# Reading substitutions in a nanobody against an HTH cro/C1-type protein

The target is an HTH cro/C1-type domain-containing protein from Gammaproteobacteria.

Target sequence: MLNKRFSERLNKELDNIGVPEATAERIEILSKLIKIPKFKAEALLNGITSPDEAVLKTLAQELEVNADWLIGKSDSKSGAH

Starting nanobody sequence: QVQLVESGGGLVQAGGSLRLSCAASGFTQPILRMAWYRQAPGKQRELVAAIYSAGPTNYADFVKGRFTISRGNAKNTVYLQMNSLSVEDTAVYYCATITRDRYGDAILYWGQGTQVTVSS

A model of the two together, with the target as the first chain:
């Protein structure tokens, strides 16, 4: 799995903001939250793909976490997006 | 001081409608999600509807299109339009918000609740 750390952090942050754990609901909400097709949202959630720069920026903004932390480049969760 | 104040509850006949309001004040961090929960006597509190800061909404299955969550012009107000009410909708309805503290941790805040009673 190429992006396990990202998908683990993404799923945990979605849990923390109250996004349902049910797979279909989570895919739908994430797809709407960051404005990408459902199949791309599913791939991100399952760690099959990594986000491009624009998607990562949007995710970091919507989740209010550091983008480098979310993608696994930093251990610092808080800070500038 | 963070406060969530619900209003709009009351007694209504089955098939009727109510509109709940929740006013949030005292938040210094952006609100990531606003939601409505309900708790009937002897049951666990359950999600009814949520709205995320970017606009997406989510509804519990039992809503079946009858309720609509929306935000007011002032962003710190959330509404729940409840149509086609039935006796099973009788519960205390709570407003809830999720925000972050200064350490980045998610914090859930609750209102005091407003009673909705649906008579047959």
């Amino acid at each position: 799995m190429l992006n396990k750390r990202f998908s683990e952090r993404l799923n945990k942050e979605l849990d923390n903001i109250g996004v349902p754990e049910a797979t279909a609901e989570r895919i739908e909400i994430l797809s709407k939250l960051i404005k990408i097709p459902k199949f791309k949202a599913e791939a991100l959630l399952n760690g099959i793909t990594s986000p491009d720069e624009a998607v990562l920026k949007t995710l970091a903004q919507e989740l209010e976490v550091n983008a480098d932390w979310l993608i696994g480049k930093s251990d610092s969760k808080s800070g500038a997006h | 001081q963070v406060q969530l104040v619900e209003s709009g509850g009351g007694l209504v006949q089955a098939g009727g409608s109510l509109r709940l309001s929740c006013a949030a004040s005292g938040f210094t961090q952006p609100i990531l999600r606003m939601a409505w929960y309900r708790q009937a006597p002897g049951k666990q509190r359950e999600l009814v509807a949520a709205i995320y800061s970017a606009g997406p909404t989510n509804y519990a299955d039992f809503v079946k299109g009858r309720f609509t969550i929306s935000r007011g012009n002032a962003k710190n107000t959330v509404y729940l339009q409840m149509n086609s009410l039935s006796v099973e909708d009788t519960a205390v309805y709570y407003c809830a918000t999720i925000t972050r503290d200064r350490y980045g941790d998610a914090i859930l805040y609750w209102g005091q609740g407003t009673q909705v009673t649906v008579s047959s």

Every structure and outcome here comes from computation, and none from measurement.

## Side chains of CDR2 and CDR3

Q: The binder's Tyr52, in CDR2, rests against the target's Ile17, Val19 and Ile29 and hydrogen-bonds to the backbone of Gly18. True or false: with Tyr52Trp, predicted binding weakens.

A: True, so the starting design remains the parent sequence, on which the next mutant is built. This mutant cannot be placed reliably on the target. Tryptophan's double ring may be too bulky for this hydrophobic patch.

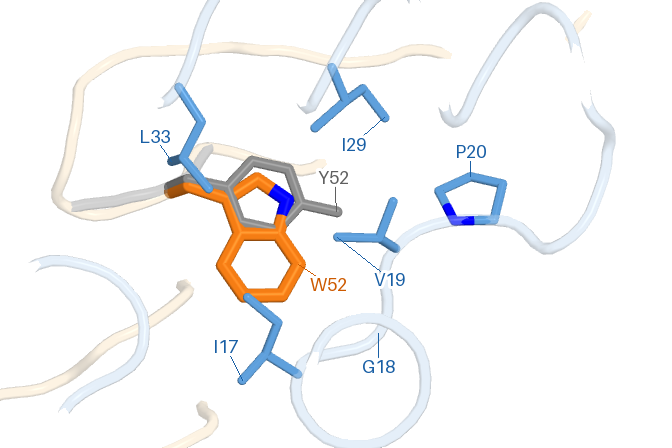
Tyr52Trp is laid onto the parent's pose, with the old side chain in gray, the new one in orange, and target residues including Ile17, Val19 and Ile29 in blue. Here and below, any dashes link polar atoms that lie close in one sampled model; the text follows the consensus of the predictions, so the two can differ.

Q: In CDR3, Arg100 forms a salt bridge with the target's Glu13, hydrogen-bonds to the backbone of Leu63 and Glu64, and lies against Glu64, near the positive Lys77. Say we introduce Arg100His. Gain, loss, or no real change in predicted binding?

A: Loss. No dependable bound arrangement emerges, and arginine stays. Histidine is shorter and mostly uncharged, so it probably cannot reach both the acid and the backbone.

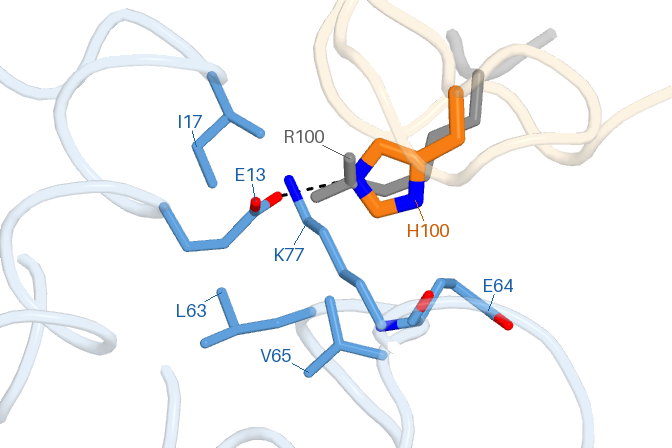
Arg100His is shown with the target's Glu13, Leu63, Glu64 and Lys77.

Q: Tyr52Phe removes the hydroxyl from the binder ring that meets the target's Ile17, Gly18, Val19 and Ile29. Frankly, is that bad news for binding?

A: No, it is good news: predicted binding rises sharply, and this mutant becomes the parent sequence. Phe52 gives up the hydrogen bond but sits against Gly18 and keeps its hydrophobic partners. Elsewhere, the binder's Arg33, Ala54 and Asn58 settle against the target's Gly18, Leu33 and Pro20, respectively. Burying a hydroxyl means stripping water from it, and the old hydrogen bond may not repay that cost.

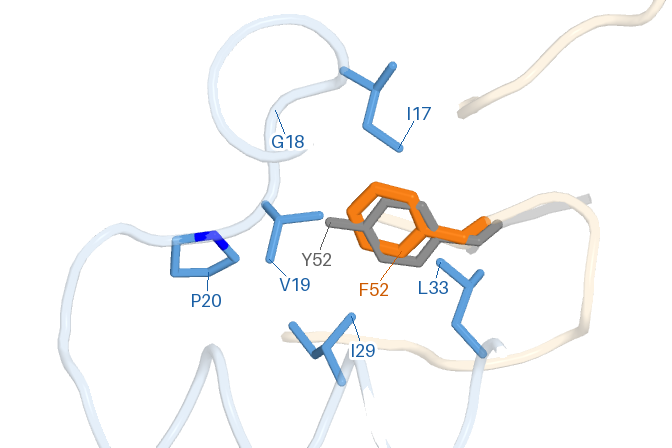
Tyr52Phe is shown with the target's Ile17, Gly18, Val19 and Ile29.

Q: Asp105, in CDR3, has no lasting contact with the target. Is it true that Asp105Asn would leave binding unaffected?

A: No, predicted binding drops steeply, and aspartate is kept. The modelled complex becomes uncertain, which direct contacts do not explain. The negative charge might help hold CDR3 in shape.

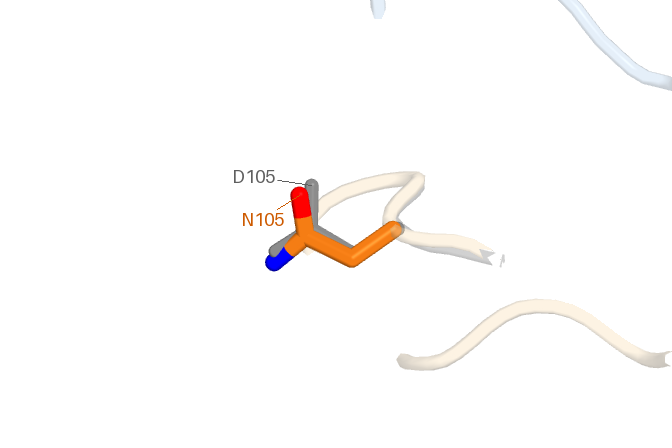
Asp105Asn is shown with no target residue near enough to draw.

## Around the target's Ile17 and Ile29

Q: Asn58, in CDR2, lies against the target's Pro20 and Ile29. True or false: the Asn58Met mutant is predicted to bind less well than the parent sequence.

A: True, and it is set aside. Methionine touches the same residues, but the binder's Arg33 and Phe52 both lose their contact with the target's Gly18. The longer side chain may disturb the fit of its neighbours.

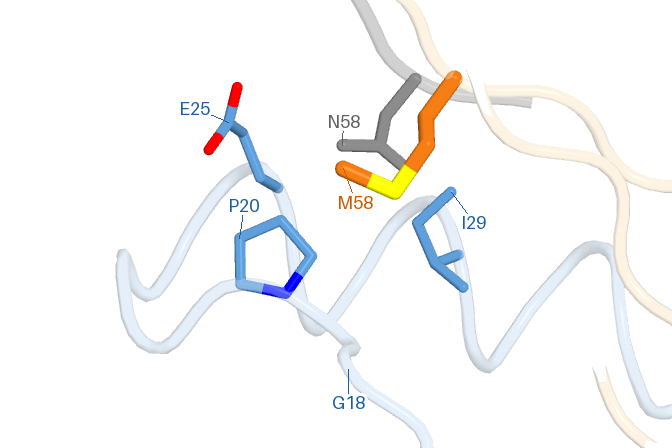
Asn58Met is shown with the target's Gly18, Pro20, Glu25 and Ile29.

Q: Ile98, in CDR3, presses on the target's Ile17. Suppose the binder carries Ile98Leu. Should we expect a gain, a loss, or no real change?

A: A large loss in predicted binding, so isoleucine stays. The mutant finds no convincing position on the target. Leucine has the same volume but branches farther from the backbone, which suggests that shape matters here as well as hydrophobicity.

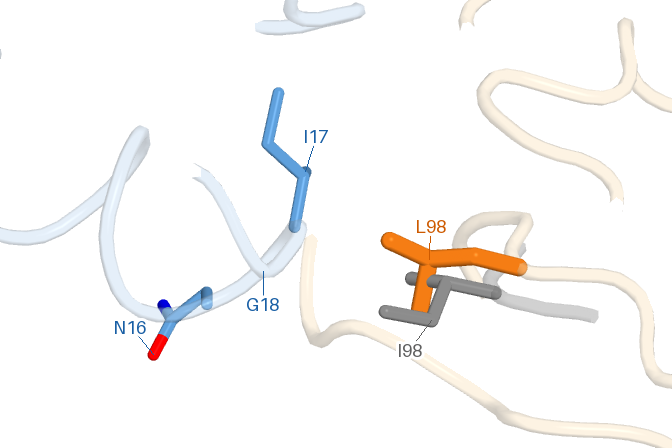
Ile98Leu is shown with the target's Asn16, Ile17 and Gly18.

Q: Arg100Pro replaces the binder arginine that links the target's Glu13 to the backbone of Leu63 and Glu64. In plain terms, is it bad news?

A: Yes, predicted binding suffers badly, and the parent sequence stands. There is no trustworthy complex to inspect. Like histidine, proline lacks arginine's reach and dependable charge, and its rigid ring may also distort CDR3.

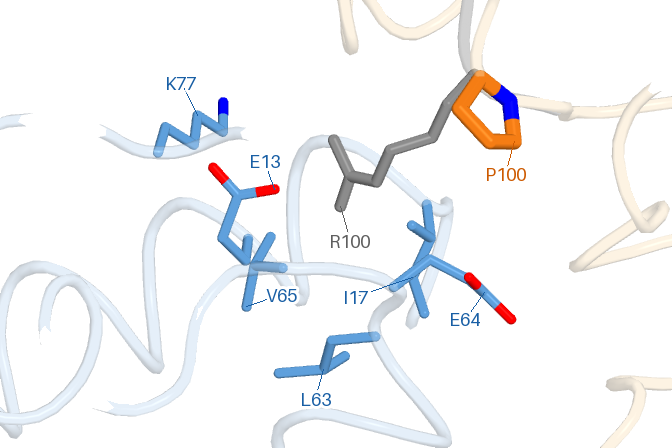
Arg100Pro is laid onto the parent's pose beside the target's Glu13, Leu63, Glu64 and Lys77.

Q: The binder's Phe52 covers the target's Ile17, Gly18, Val19 and Ile29. Is it true that Phe52Leu would make no difference to binding?

A: No, computed binding falls a long way, and phenylalanine is retained. How the mutant would sit is unclear. Leucine is hydrophobic too, but it probably cannot cover the patch as a flat ring does.

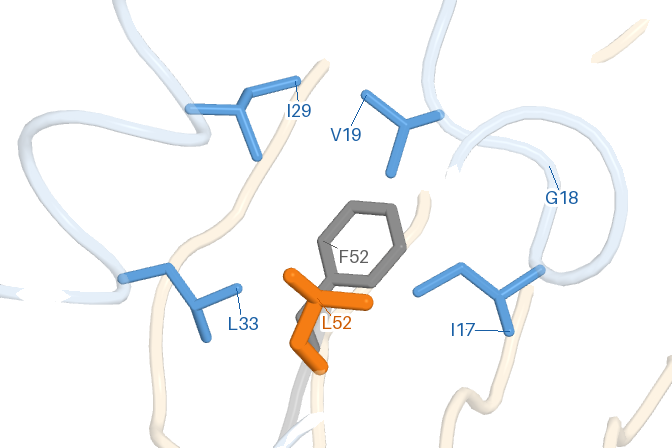
Phe52Leu is shown with the target's Ile17, Gly18, Val19 and Ile29.

## CDR1 and position 58 of CDR2

Q: Gln29, in CDR1, makes no consistent contact with the target. True or false: with Gln29Arg, predicted binding falls short of the parent sequence.

A: False; it is predicted to bind better, and it becomes the parent sequence, carrying Phe52 along. Arg29 only grazes the target's Glu64. Opposite charges attract without tight contact, which may account for the gain.

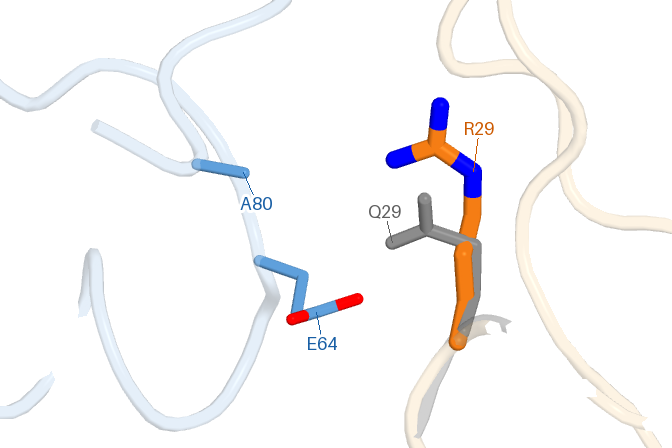
Gln29Arg is shown with the target's Glu64 and Ala80.

Q: Arg33, also in CDR1, leans on the target's Gly18. Say we make Arg33Gly. Gain, loss, or little change in modelled binding?

A: A heavy loss, so arginine remains. The mutant has no well-defined place on the target. Removing the side chain probably uncovers Gly18, and glycine may also loosen the binder's loop.

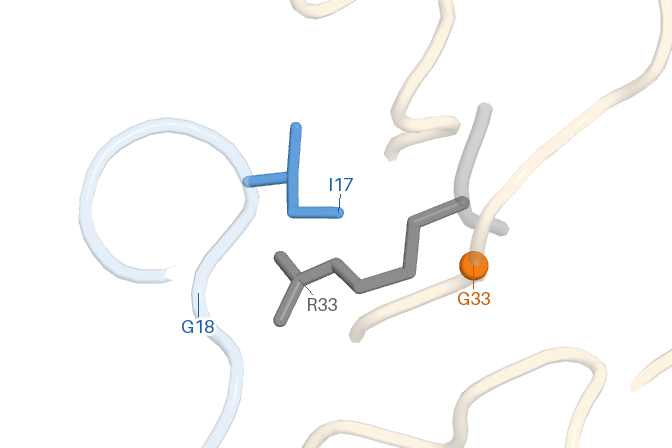
Arg33Gly is shown with the target's Ile17 and Gly18.

Q: Asn58Asp puts an acid in place of the binder amide that touches the target's Pro20 and Ile29. Honestly, does that hurt binding?

A: Yes, predicted binding suffers, and the substitution is dropped. Asp58 still touches Pro20, but it loses Ile29 and sits near the target's Glu25. Since the size hardly changes, repulsion between the two acids is a likely cause.

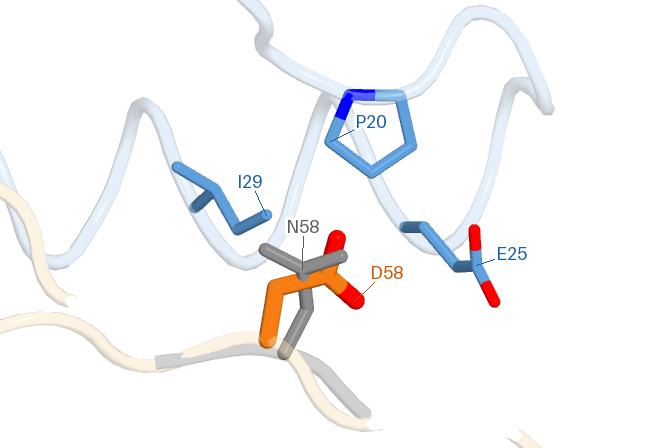
Asn58Asp is shown with the target's Pro20, Glu25 and Ile29.

Q: Arg33Trp exchanges the binder side chain resting on the target's Gly18 for another large one. Is it true that binding would be unaffected?

A: No, predicted binding drops greatly, and the parent sequence is kept. The bound arrangement is left in doubt. Bulk alone seems insufficient, as a rigid indole offers neither arginine's flexibility nor its charge.

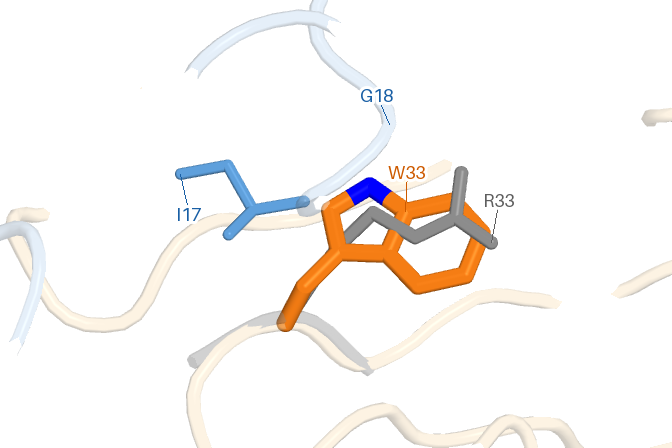
Arg33Trp is laid onto the parent's pose beside the target's Ile17 and Gly18.

Q: Return to the binder's Asn58, against the target's Pro20 and Ile29. True or false: Asn58Leu lowers predicted binding.

A: True, so asparagine stays. Leucine keeps those contacts, while the binder's Leu32 parts from the target's Glu64, and Arg33 from Gly18. Taken with methionine and aspartate, this suggests that the site suits a small, neutral, polar side chain.

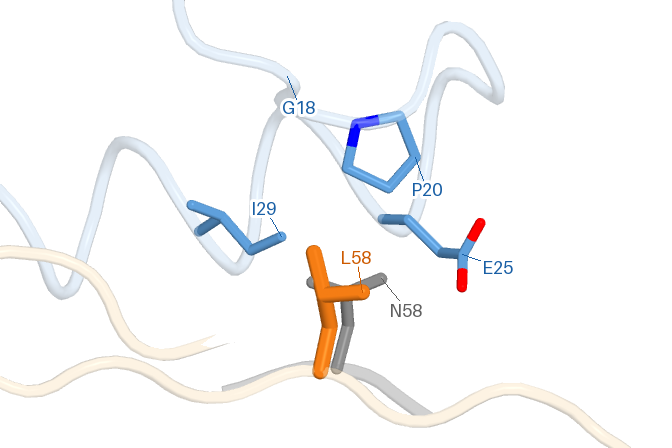
Asn58Leu is shown with the target's Gly18, Pro20, Glu25 and Ile29.

Q: Imagine Arg33Ser, a small polar residue replacing the binder arginine that lies on the target's Gly18. Gain, loss, or no real change?

A: A large predicted loss, and the mutant is not kept. Its placement on the target is unreliable. With glycine and tryptophan faring similarly, the position appears to need arginine's long, flexible chain, its charge, or both.

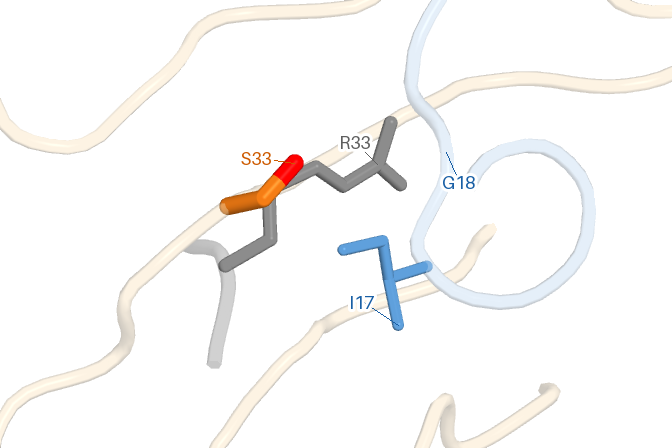
Arg33Ser is shown with the target's Ile17 and Gly18.

## The hydrophobic patch and the base of CDR3

Q: Phe52Ile puts a branched side chain where the binder's ring meets the target's Ile17, Gly18, Val19 and Ile29. Put simply, is this bad news?

A: Yes, predicted binding is much weaker, and Phe52 stays. No clear binding mode emerges. As with leucine, a smaller aliphatic group probably cannot reproduce the ring's broad contact.

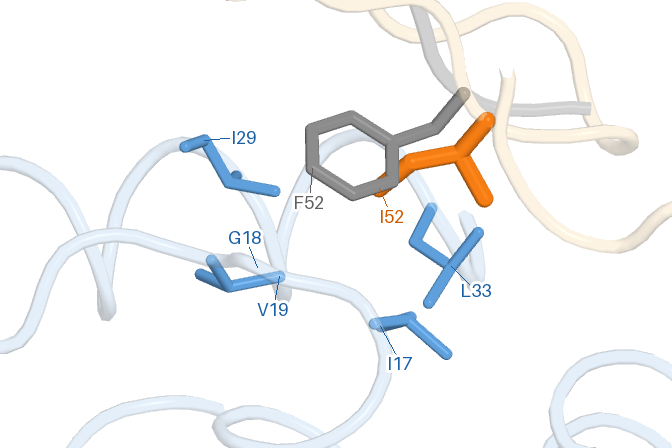
Phe52Ile is shown with the target's Ile17, Gly18, Val19 and Ile29.

Q: Thr99 sits between Ile98 and Arg100 in CDR3, with no persistent target contact of its own. Is it true that Thr99Ser would leave binding as it is?

A: No, predicted binding rises, and the substitution is carried forward. Ser99 has no stable contact either, and the binder's Leu32 no longer touches the target's Glu64, so the contacts do not explain the gain. Losing a methyl group might let the loop settle more comfortably.

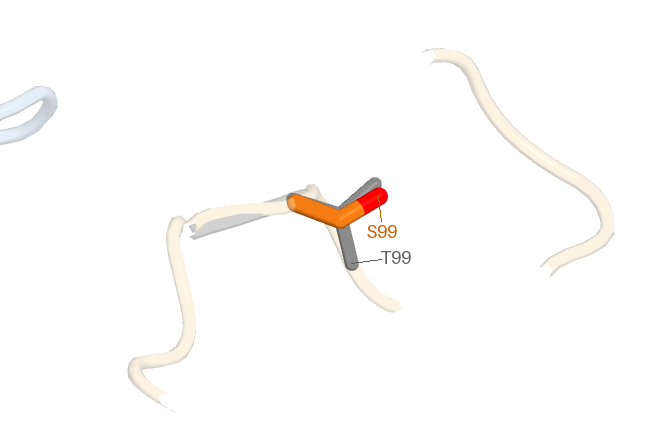
Thr99Ser is shown with no target residue near enough to draw.

## The whole interface

The best design in the series combines Gln29Arg, Tyr52Phe and Thr99Ser. It is predicted to bind far better than the start, and its interface is modelled with confidence.

Final sequence: QVQLVESGGGLVQAGGSLRLSCAASGFTRPILRMAWYRQAPGKQRELVAAIFSAGPTNYADFVKGRFTISRGNAKNTVYLQMNSLSVEDTAVYYCATISRDRYGDAILYWGQGTQVTVSS

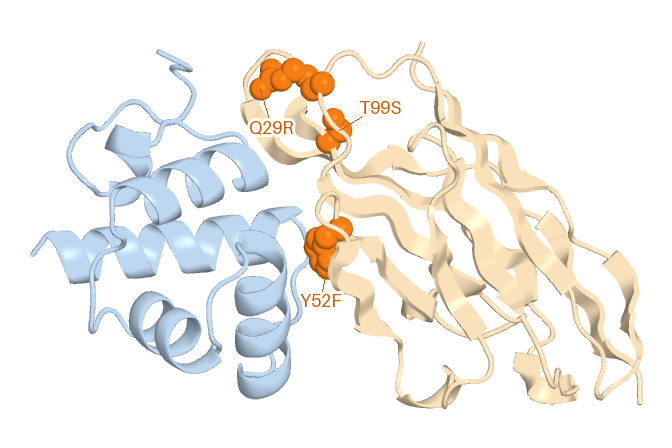
The final complex shows the target in pale blue and the binder in pale orange, with the side chains changed by Gln29Arg, Tyr52Phe and Thr99Ser as orange spheres.

The predictions favor a binder that closely fits the target's hydrophobic patch of Ile17, Val19 and Ile29. At binder position 52, phenylalanine does better than tyrosine, tryptophan, leucine or isoleucine, and at position 98 isoleucine does far better than leucine. Beside them, the preferred residues are Arg33 over the target's Gly18 and a small, neutral Asn58 against its Pro20 and Ile29. The binder's Leu32, Ala54, Pro56 and Ala106 extend this surface, though no mutant tests them.

The target's acidic residues appear to call for long, positive side chains. The binder's Arg100 pairs with Glu13 and holds the backbone of Leu63 and Glu64, and in the final model the binder's Arg29 forms a salt bridge with Glu64. The binder's untested Pro30 and Ser53 add packing against Glu64 and a hydrogen bond to Glu62, respectively.

The predictions argue against replacing Arg33 or Arg100, and against giving position 58 either a larger hydrophobic group or an acid near the target's Glu25. They also favor aspartate at 105 and serine at 99, so binder residues with no steady contact of their own still deserve care.